Engineer: The target is a HigA-family addiction module antidote protein from Alphaproteobacteria, possibly just one domain of it, and the binder is an antibody Fv.

Target: MLKSPITTDDLLPNPHPGAGFREDLFEAGDISIEETAAATGLSVNALNGFLDGTHRVDADFDLRFGRYFGFSKGFFLRLQNAYDLEEVQRAAGAEIDRIQPRVEHAA

Starting design: VH: EVQLVESGGSVVQPGRALRLSCAASGITLSDYAMYWVRQAPGKGLEWLGYISGRGGSTYYADSVKGRFTISRDNSKNTLYLQMNSLRIEDTAVYYCAKDLKSGDDPYGLFDVWGQGTTVTVSS VL: QSVLTQPRSVSGSPGQSVTISCTGTSSQPWLIALVSWYQQHPGKAPKFMIYDVSNRPSGVPDRFSGSKSGNTASLIISGLQAEDEADYYCSSPGEYYTTVFGGGTQLTVL

Predicted complex (target, then binder):
């Protein structure tokens, strides 16, 4: 049977922006989600959704959550951006690569 | 041109104190979070800590917390590292570094580094 | 001791490509998602080469590129030149405004 090799990269999950933080910040620390909600003004639903990958990071979330836990401004937005770009690259990367750049034509 | 120049490195005995300086030119230092990073002989880079642009916040690596203090004098465009209770393992080249992005809070990307100043702690 | 693991050394011949890896942990995917790379020649300060995995600062040759897969980020140097012989460090931001460096990789050009 002659098949193209399957690359291992095609099978790896793309981690959502909240992946790993439940364990790192809440299970390992002394801070509850309810305490975080009260301190930041984020809802418990938004916090759980972020941690579970069902709530999109926006600027308000980034600034509130990042300030509370001491992450740089834009840290979680950069994670969301990385996730979004990878999702599109996995779904349509070959098609996107065939687009002819206008910049090469304009010197 | 943005330049950072460290000074104040010397040979000192264990238990002594030393203050390093980092003079900035080509930027207004208060516009940026600033960092100290060190490198022991033959070893890798070790992040030591950060200070916010206006100096209201500092954070330190566990290896130096309680012994080292980062400060800034924005009127002199200068960053400082006060090192107390020096140990032999503090022997290193000490670098200051600038955050890529302007702002009080750090972005965490080090686009400009000084050339370093050497601290040797020996008996 | 670093949560970012790099091979101690890699080598390549002029004109070839080399890859330098930086491996985090599967439990902390953010460590790899925002990786930066720094180049350091002997006796010199580090130089900012790549940030956020694949972005190249102004003035860095396009033969330097970055990628990631799983919990590993890669610095890729194509068209290897003698002046690329240096130490390379990956770096990632962390909580409490901390920054972590990998242990460094010595690149030798044979």
């Amino acid at each position: 049977m002659l098949k193209s090799p399957i690359t291992t990269d095609d099978l790896l999950p793309n981690p959502h922006p909240g992946a790993g933080f439940r364990e790192d910040l809440f299970e390992a620390g002394d801070i509850s989600i309810e305490e975080t909600a009260a301190a930041t003004g984020l809802s418990v639903n938004a916090l759980n959704g972020f941690l579970d990958g069902t709530h999109r990071v926006d600027a308000d979330f980034d600034l509130r959550f990042g300030r509370y836990f001491g992450f740089s401004k834009g840290f979680f937005l950069r994670l969301q951006n990385a996730y979004d770009l990878e999702e599109v690259q996995r779904a349509a990367g070959a098609e996107i690569d065939r687009i002819q750049p206008r910049v090469e034509h304009a010197a | 041109e943005v330049q950072l120049v460290e000074s104040g490195g010397s040979v000192v005995q264990p238990g002594r104190a030393l203050r390093l300086s980092c003079a900035a030119s080509g930027i207004t230092l208060s516009d940026y979070a600033m960092y100290w990073v060190r490198q022991a002989p033959g070893k890798g880079l070790e992040w030591l800590g950060y200070i916010s642009g206006r100096g209201g916040s500092t954070y330190y690596a566990d290896s130096v917390k309680g012994r080292f203090t980062i400060s800034r004098d924005n009127s002199k465009n200068t960053l400082y590292l006060q090192m107390n209770s020096l140990r032999i393992e503090d022997t290193a080249v000490y670098y200051c570094a600038k955050d890529l992005k302007s702002g009080d809070d750090p972005y965490g990307l080090f686009d400009v580094w000084g050339q370093g100043t050497t601290v040797t702690v020996s008996s | 001791q670093s949560v970012l693991t790099q091979p101690r050394s890699v080598s390549g011949s002029p004109g070839q490509s080399v890859t330098i890896s930086c491996t985090g942990t599967s439990s902390q995917p953010w460590l790899i998602a925002l990786v930066s790379w720094y180049q350091q020649h002997p006796g010199k300060a580090p130089k900012f080469m790549i940030y956020d995995v694949s972005n190249r600062p102004s003035g860095v040759p396009d033969r330097f590129s970055g990628s990631k897969s799983g919990n590993t980020a890669s610095l890729i140097i194509s068209g290897l030149q003698a002046e690329d012989e240096a130490d390379y460090y990956c770096s990632s931001p962390g909580e409490y405004y901390t920054t972590v460096f990998g242990g460094g990789t010595q690149l030798t050009v044979l």

How does the antibody sit?

Analyst: All structures and outcomes here come from computation, not from measurement. Numbering runs sequentially along each chain.

In light-chain CDR-L1, W30 lies against target G20, F21, D24, F75 and L79, with L34 against F75, R78 and L79. In CDR-L3, Y96 and Y97 form backbone hydrogen bonds with the target's F69–G70 stretch, while E95 sits near target D24. Heavy-chain D105 makes a salt bridge with target K73, and light-chain D52 makes one with R78.

Engineer: What does light-chain P29D do?

Analyst: Predicted affinity is about the same. The CDR-L1 proline rests on target P15 and A19, whereas aspartate keeps only P15. Elsewhere, heavy-chain D105 loses its salt bridge and light-chain E95 no longer sits close to the target's acidic D24, changes that may offset each other. The starting design remains the parent.

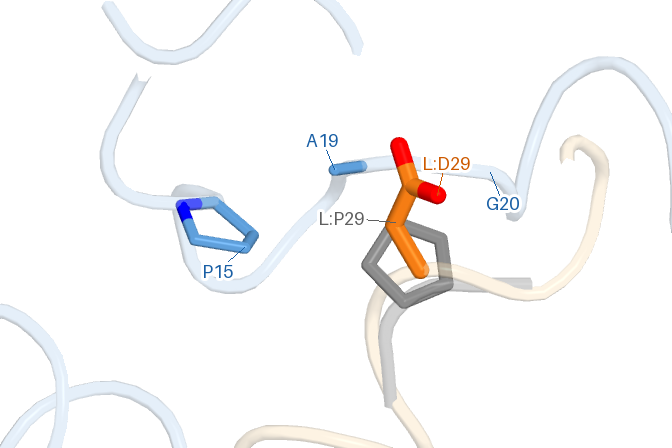
Light-chain P29D near target P15, A19 and G20, with the old side chain gray, the new one orange and target residues blue. Throughout, dashed lines are the polar contacts of just the one model drawn; the text follows the consensus of the predictions, so the two can differ.

Engineer: And heavy-chain D105R, in CDR-H3?

Analyst: That is expected to hurt badly. The aspartate pairs with target K73, but the mutant has no reliable pose. A longer, positive side chain facing a lysine is a plausible cause. The edit is dropped.

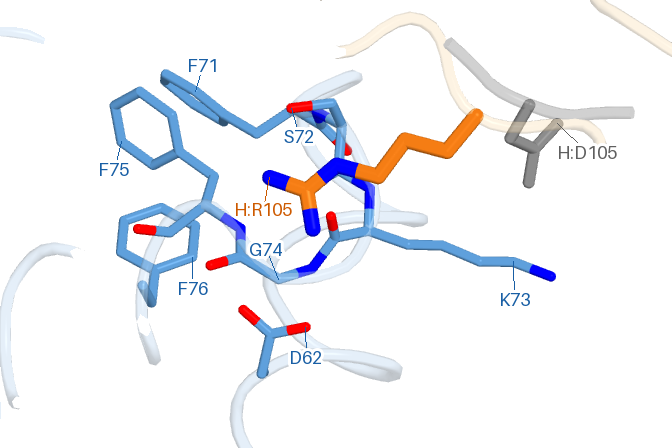
Heavy-chain D105R, laid onto the parent's pose, near target S72, K73 and F75.

Engineer: What about heavy-chain L109F, in the same loop?

Analyst: It is expected to help, and this mutant becomes the parent. Leucine and phenylalanine both only graze target R78, and the heavy-chain D105 salt bridge disappears, so the contacts don't explain the gain.

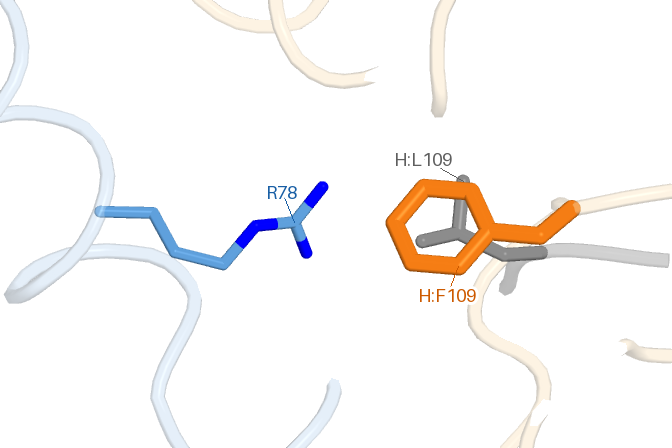
Heavy-chain L109F beside target R78.

Engineer: How does light-chain Y96G fare?

Analyst: Predicted affinity is lower, so the tyrosine stays. Its ring lies on target F69, while glycine offers only a backbone hydrogen bond to G70. Light-chain Q28 and E95 also lose their packing on target D24 and L25, respectively. The ring probably both covers F69 and steadies CDR-L3.

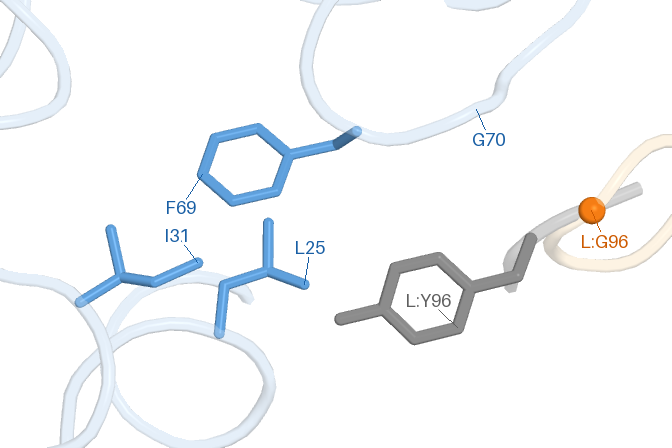
Light-chain Y96G with target L25, I31, F69 and G70.

Engineer: What happens with light-chain W30M?

Analyst: Predicted affinity is much lower. In the parent, tryptophan nestles against target F21 and F75; with methionine, the complex cannot be placed with confidence. A flexible hydrophobic chain apparently cannot replace the broad, rigid ring. W30 stays.

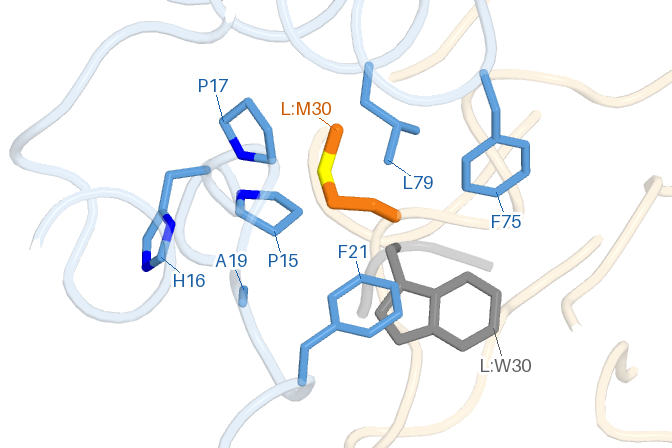
Light-chain W30M among target residues including F21, F75 and L79.

Engineer: Take heavy-chain D105H + light-chain Y97N.

Analyst: Together they are expected to hurt severely, and neither is kept. In the parent, D105 touches target K73, and Y97 lies over G70 and F71 with a backbone hydrogen bond to G70. The mutant yields no trustworthy pose, and the blame can't be divided between the edits.

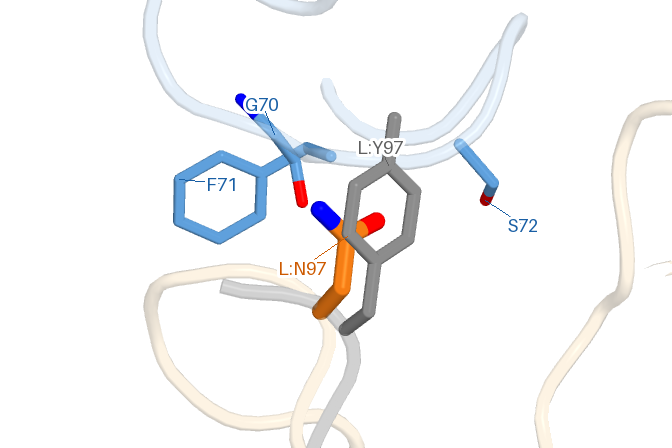
Light-chain Y97N near target G70, F71 and S72.

Engineer: And light-chain S27D + D52T?

Analyst: This pair also gives far lower predicted affinity and is discarded. In the parent, S27 only brushes target G20 and E23, and D52, in CDR-L2, only brushes R78. The mutant's pose is uncertain. An added acid near E23 or a lost one near R78 could be unfavorable, but such faint contacts hardly explain so large a drop.

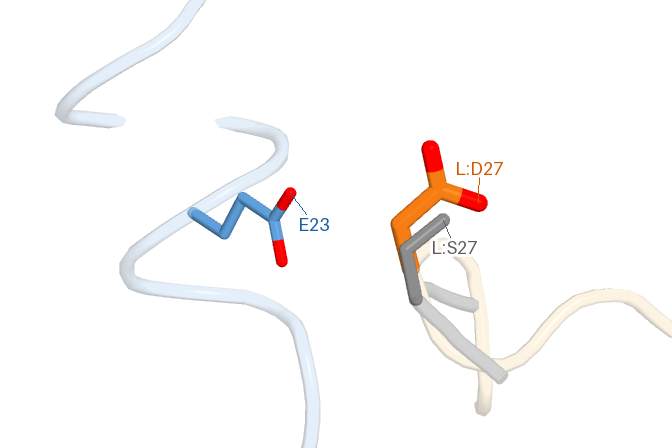
Light-chain S27D, laid onto the parent's pose, beside target E23.

Engineer: What comes of heavy-chain D105S + light-chain Y97A?

Analyst: They are expected to hurt, so the parent stands. Serine still touches target K73, but alanine holds none of the tyrosine's contacts with G70 and F71. Light-chain E95 and Y96 also lose their packing on target L25 and F69. That suggests a loosened CDR-L3, though the serine may contribute.

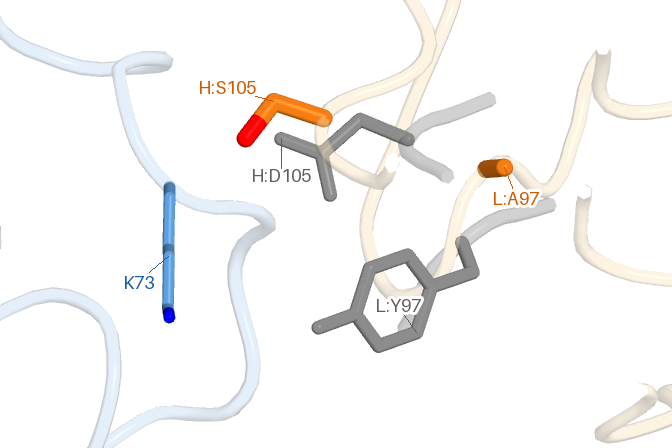
Light-chain Y97A + heavy-chain D105S with target K73, the parent laid onto the mutant's pose.

Engineer: How about light-chain L34F + E95I?

Analyst: Predicted affinity is higher, and both edits enter the parent. F34 meets the same target residues as leucine, F75, R78 and L79, with a larger surface. I95 keeps the packing on target L25 and F71 while removing a negative charge near D24. Both suit a largely hydrophobic patch, so either could account for the gain, which comes despite light-chain W30 losing touch with F75.

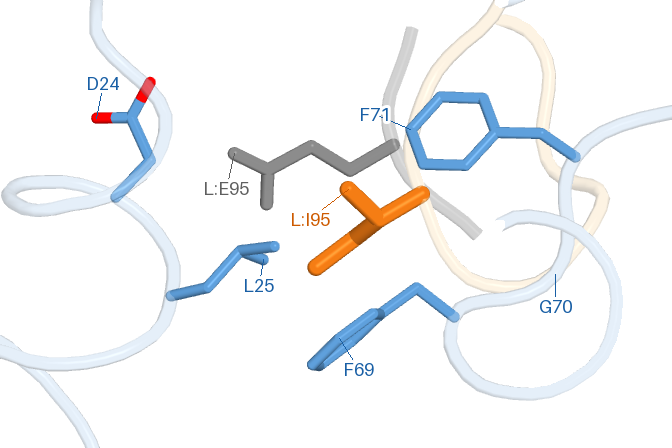
Light-chain E95I with target D24, L25, F69, G70 and F71.

Engineer: What does light-chain F34H + Y97D give?

Analyst: Much lower predicted affinity, so neither is retained. Histidine adds hydrogen bonds to target R78 and the F75 backbone but loses L79. Aspartate keeps the G70 contacts but gives up the tyrosine's packing on F71 and hydrogen bond to R67. Heavy-chain Y107 also shifts from target R78 toward S72 and K73. The new polar contacts seem not to repay the lost packing, though neither edit is isolated.

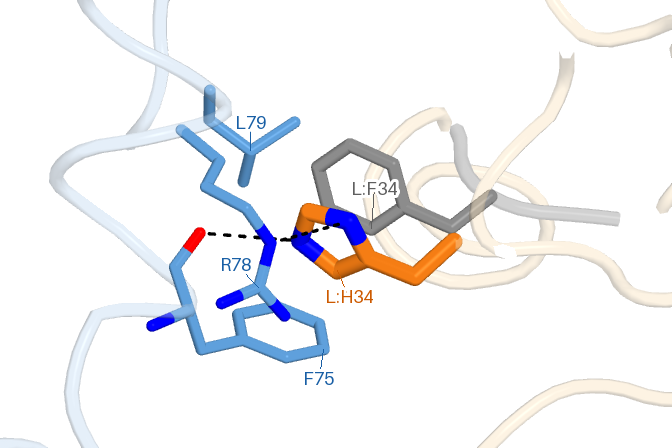
Light-chain F34H against target F75, R78 and L79.

Engineer: And heavy-chain S57K, in CDR-H2?

Analyst: Predicted affinity is essentially unchanged, and the parent keeps its serine, which has no lasting target contact. Lysine brings a positive charge near target R67 at no apparent cost, perhaps because it can swing into solvent at this edge.

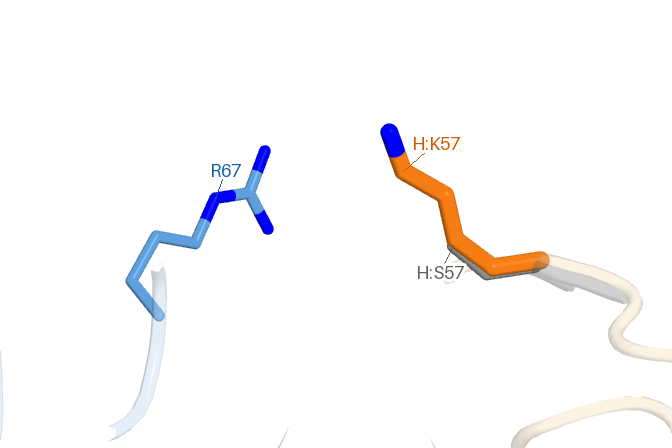
Heavy-chain S57K near target R67.

Engineer: What about light-chain W30Q?

Analyst: It is expected to hurt greatly, and is left behind. Tryptophan now contacts target F21 and F71 and hydrogen-bonds to D24. Glutamine moves toward P15, P17, A19 and L79, bonding to the backbone of P17 and A19, while light-chain S27 and Q28 pick up contacts with target D24 and F21. As with methionine, losing the large aromatic ring seems to be the problem.

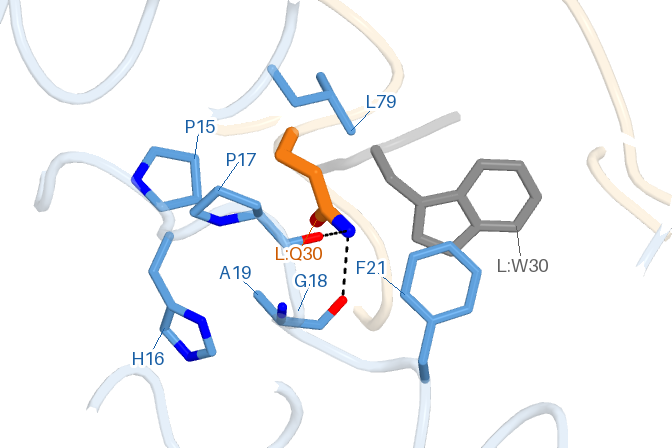
Light-chain W30Q with target residues including P15, P17, A19, F21 and L79.

Engineer: How does light-chain Y97R compare?

Analyst: It is expected neither to help nor to hurt, so the parent is unchanged. Arginine loses target R67 and F71, but keeps the packing and backbone bond at G70 and adds a hydrogen bond to S72. Heavy-chain D105 also gains contacts with S72 and the K73 backbone. A long side chain can apparently stand in for this ring.

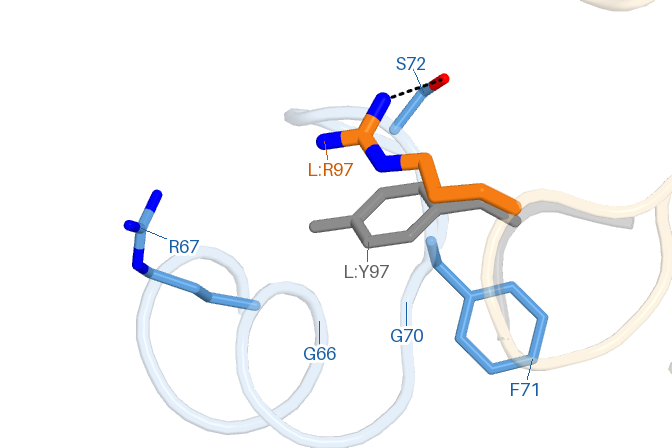
Light-chain Y97R with target G66, R67, G70, F71 and S72.

Engineer: And light-chain S27K?

Analyst: Predicted affinity hardly moves. Serine and lysine both just skim target G20, and the new charge finds no partner despite the acidic residues nearby. The edit isn't carried forward.

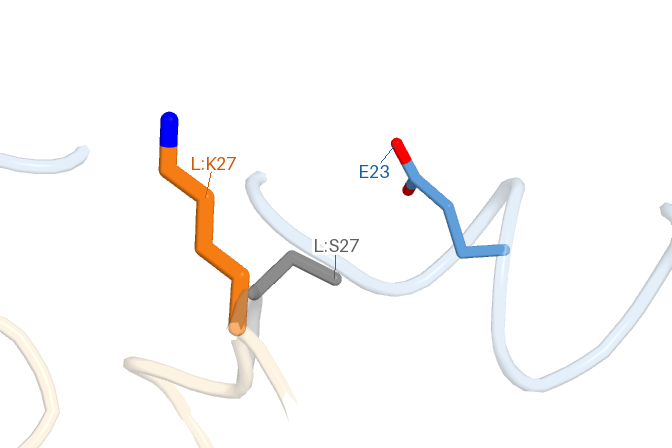
Light-chain S27K beside target E23.

Engineer: What does light-chain P29I do?

Analyst: It is expected to help, and becomes part of the parent. Isoleucine keeps target P15 and loses A19, while the hydrogen bond to target D24 passes from light-chain Q28 to S27. Aspartate here also kept only P15, without a gain, so a branched hydrophobic side chain may fit P15 better or settle the loop differently.

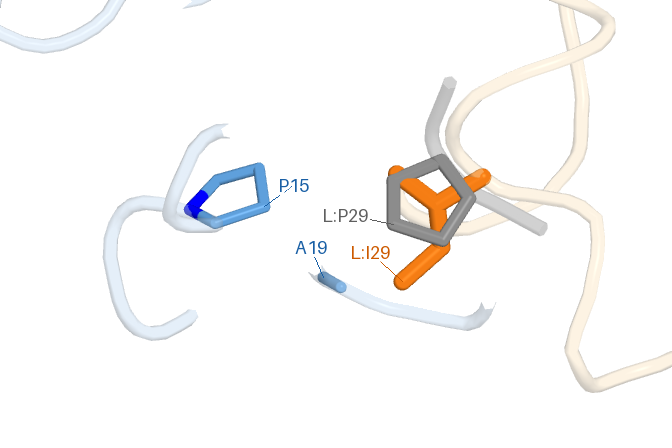
Light-chain P29I near target P15 and A19.

Engineer: Which design is best overall?

Analyst: The one carrying heavy-chain L109F and light-chain P29I + L34F + E95I. Its predicted affinity is far higher than the starting design's, and its modelled interface is confident.

Final design: VH: EVQLVESGGSVVQPGRALRLSCAASGITLSDYAMYWVRQAPGKGLEWLGYISGRGGSTYYADSVKGRFTISRDNSKNTLYLQMNSLRIEDTAVYYCAKDLKSGDDPYGFFDVWGQGTTVTVSS VL: QSVLTQPRSVSGSPGQSVTISCTGTSSQIWLIAFVSWYQQHPGKAPKFMIYDVSNRPSGVPDRFSGSKSGNTASLIISGLQAEDEADYYCSSPGIYYTTVFGGGTQLTVL

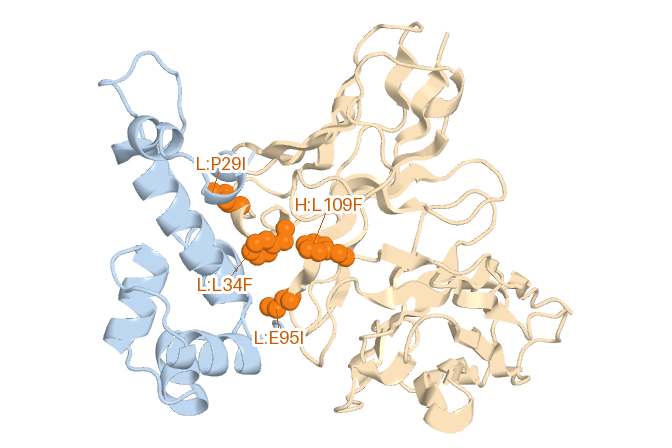
The final complex, with the target pale blue, the binder pale orange and side chains that differ from the start as orange spheres.

Engineer: So what does this target want from a binder?

Analyst: The predictions favor aromatic and hydrophobic cover, mostly from the light chain. They want tryptophan at light-chain 30, against target F21, D24 and F71, and tyrosine at 96, on F69. Light-chain 97 accepts tyrosine or arginine, with its backbone bonded to target G70. Isoleucine suits light-chain 29, on P15, and phenylalanine at 34 with isoleucine at 95 is favored as a pair, covering target F75, R78, L79, F69 and F71. On the heavy chain, D105 and Y107 meet target K73 and R78, and phenylalanine is preferred at 109 for unclear reasons.

The predictions argue against replacing light-chain W30, stripping the ring from Y96 or putting arginine at heavy-chain 105. Smaller residues at light-chain 97, histidine at 34 and S27D + D52T are also suspect, though seen only in paired edits. Lysine at light-chain 27 or heavy-chain 57 brings no predicted benefit, and extra hydrogen bonds appear to be a poor trade for aromatic packing.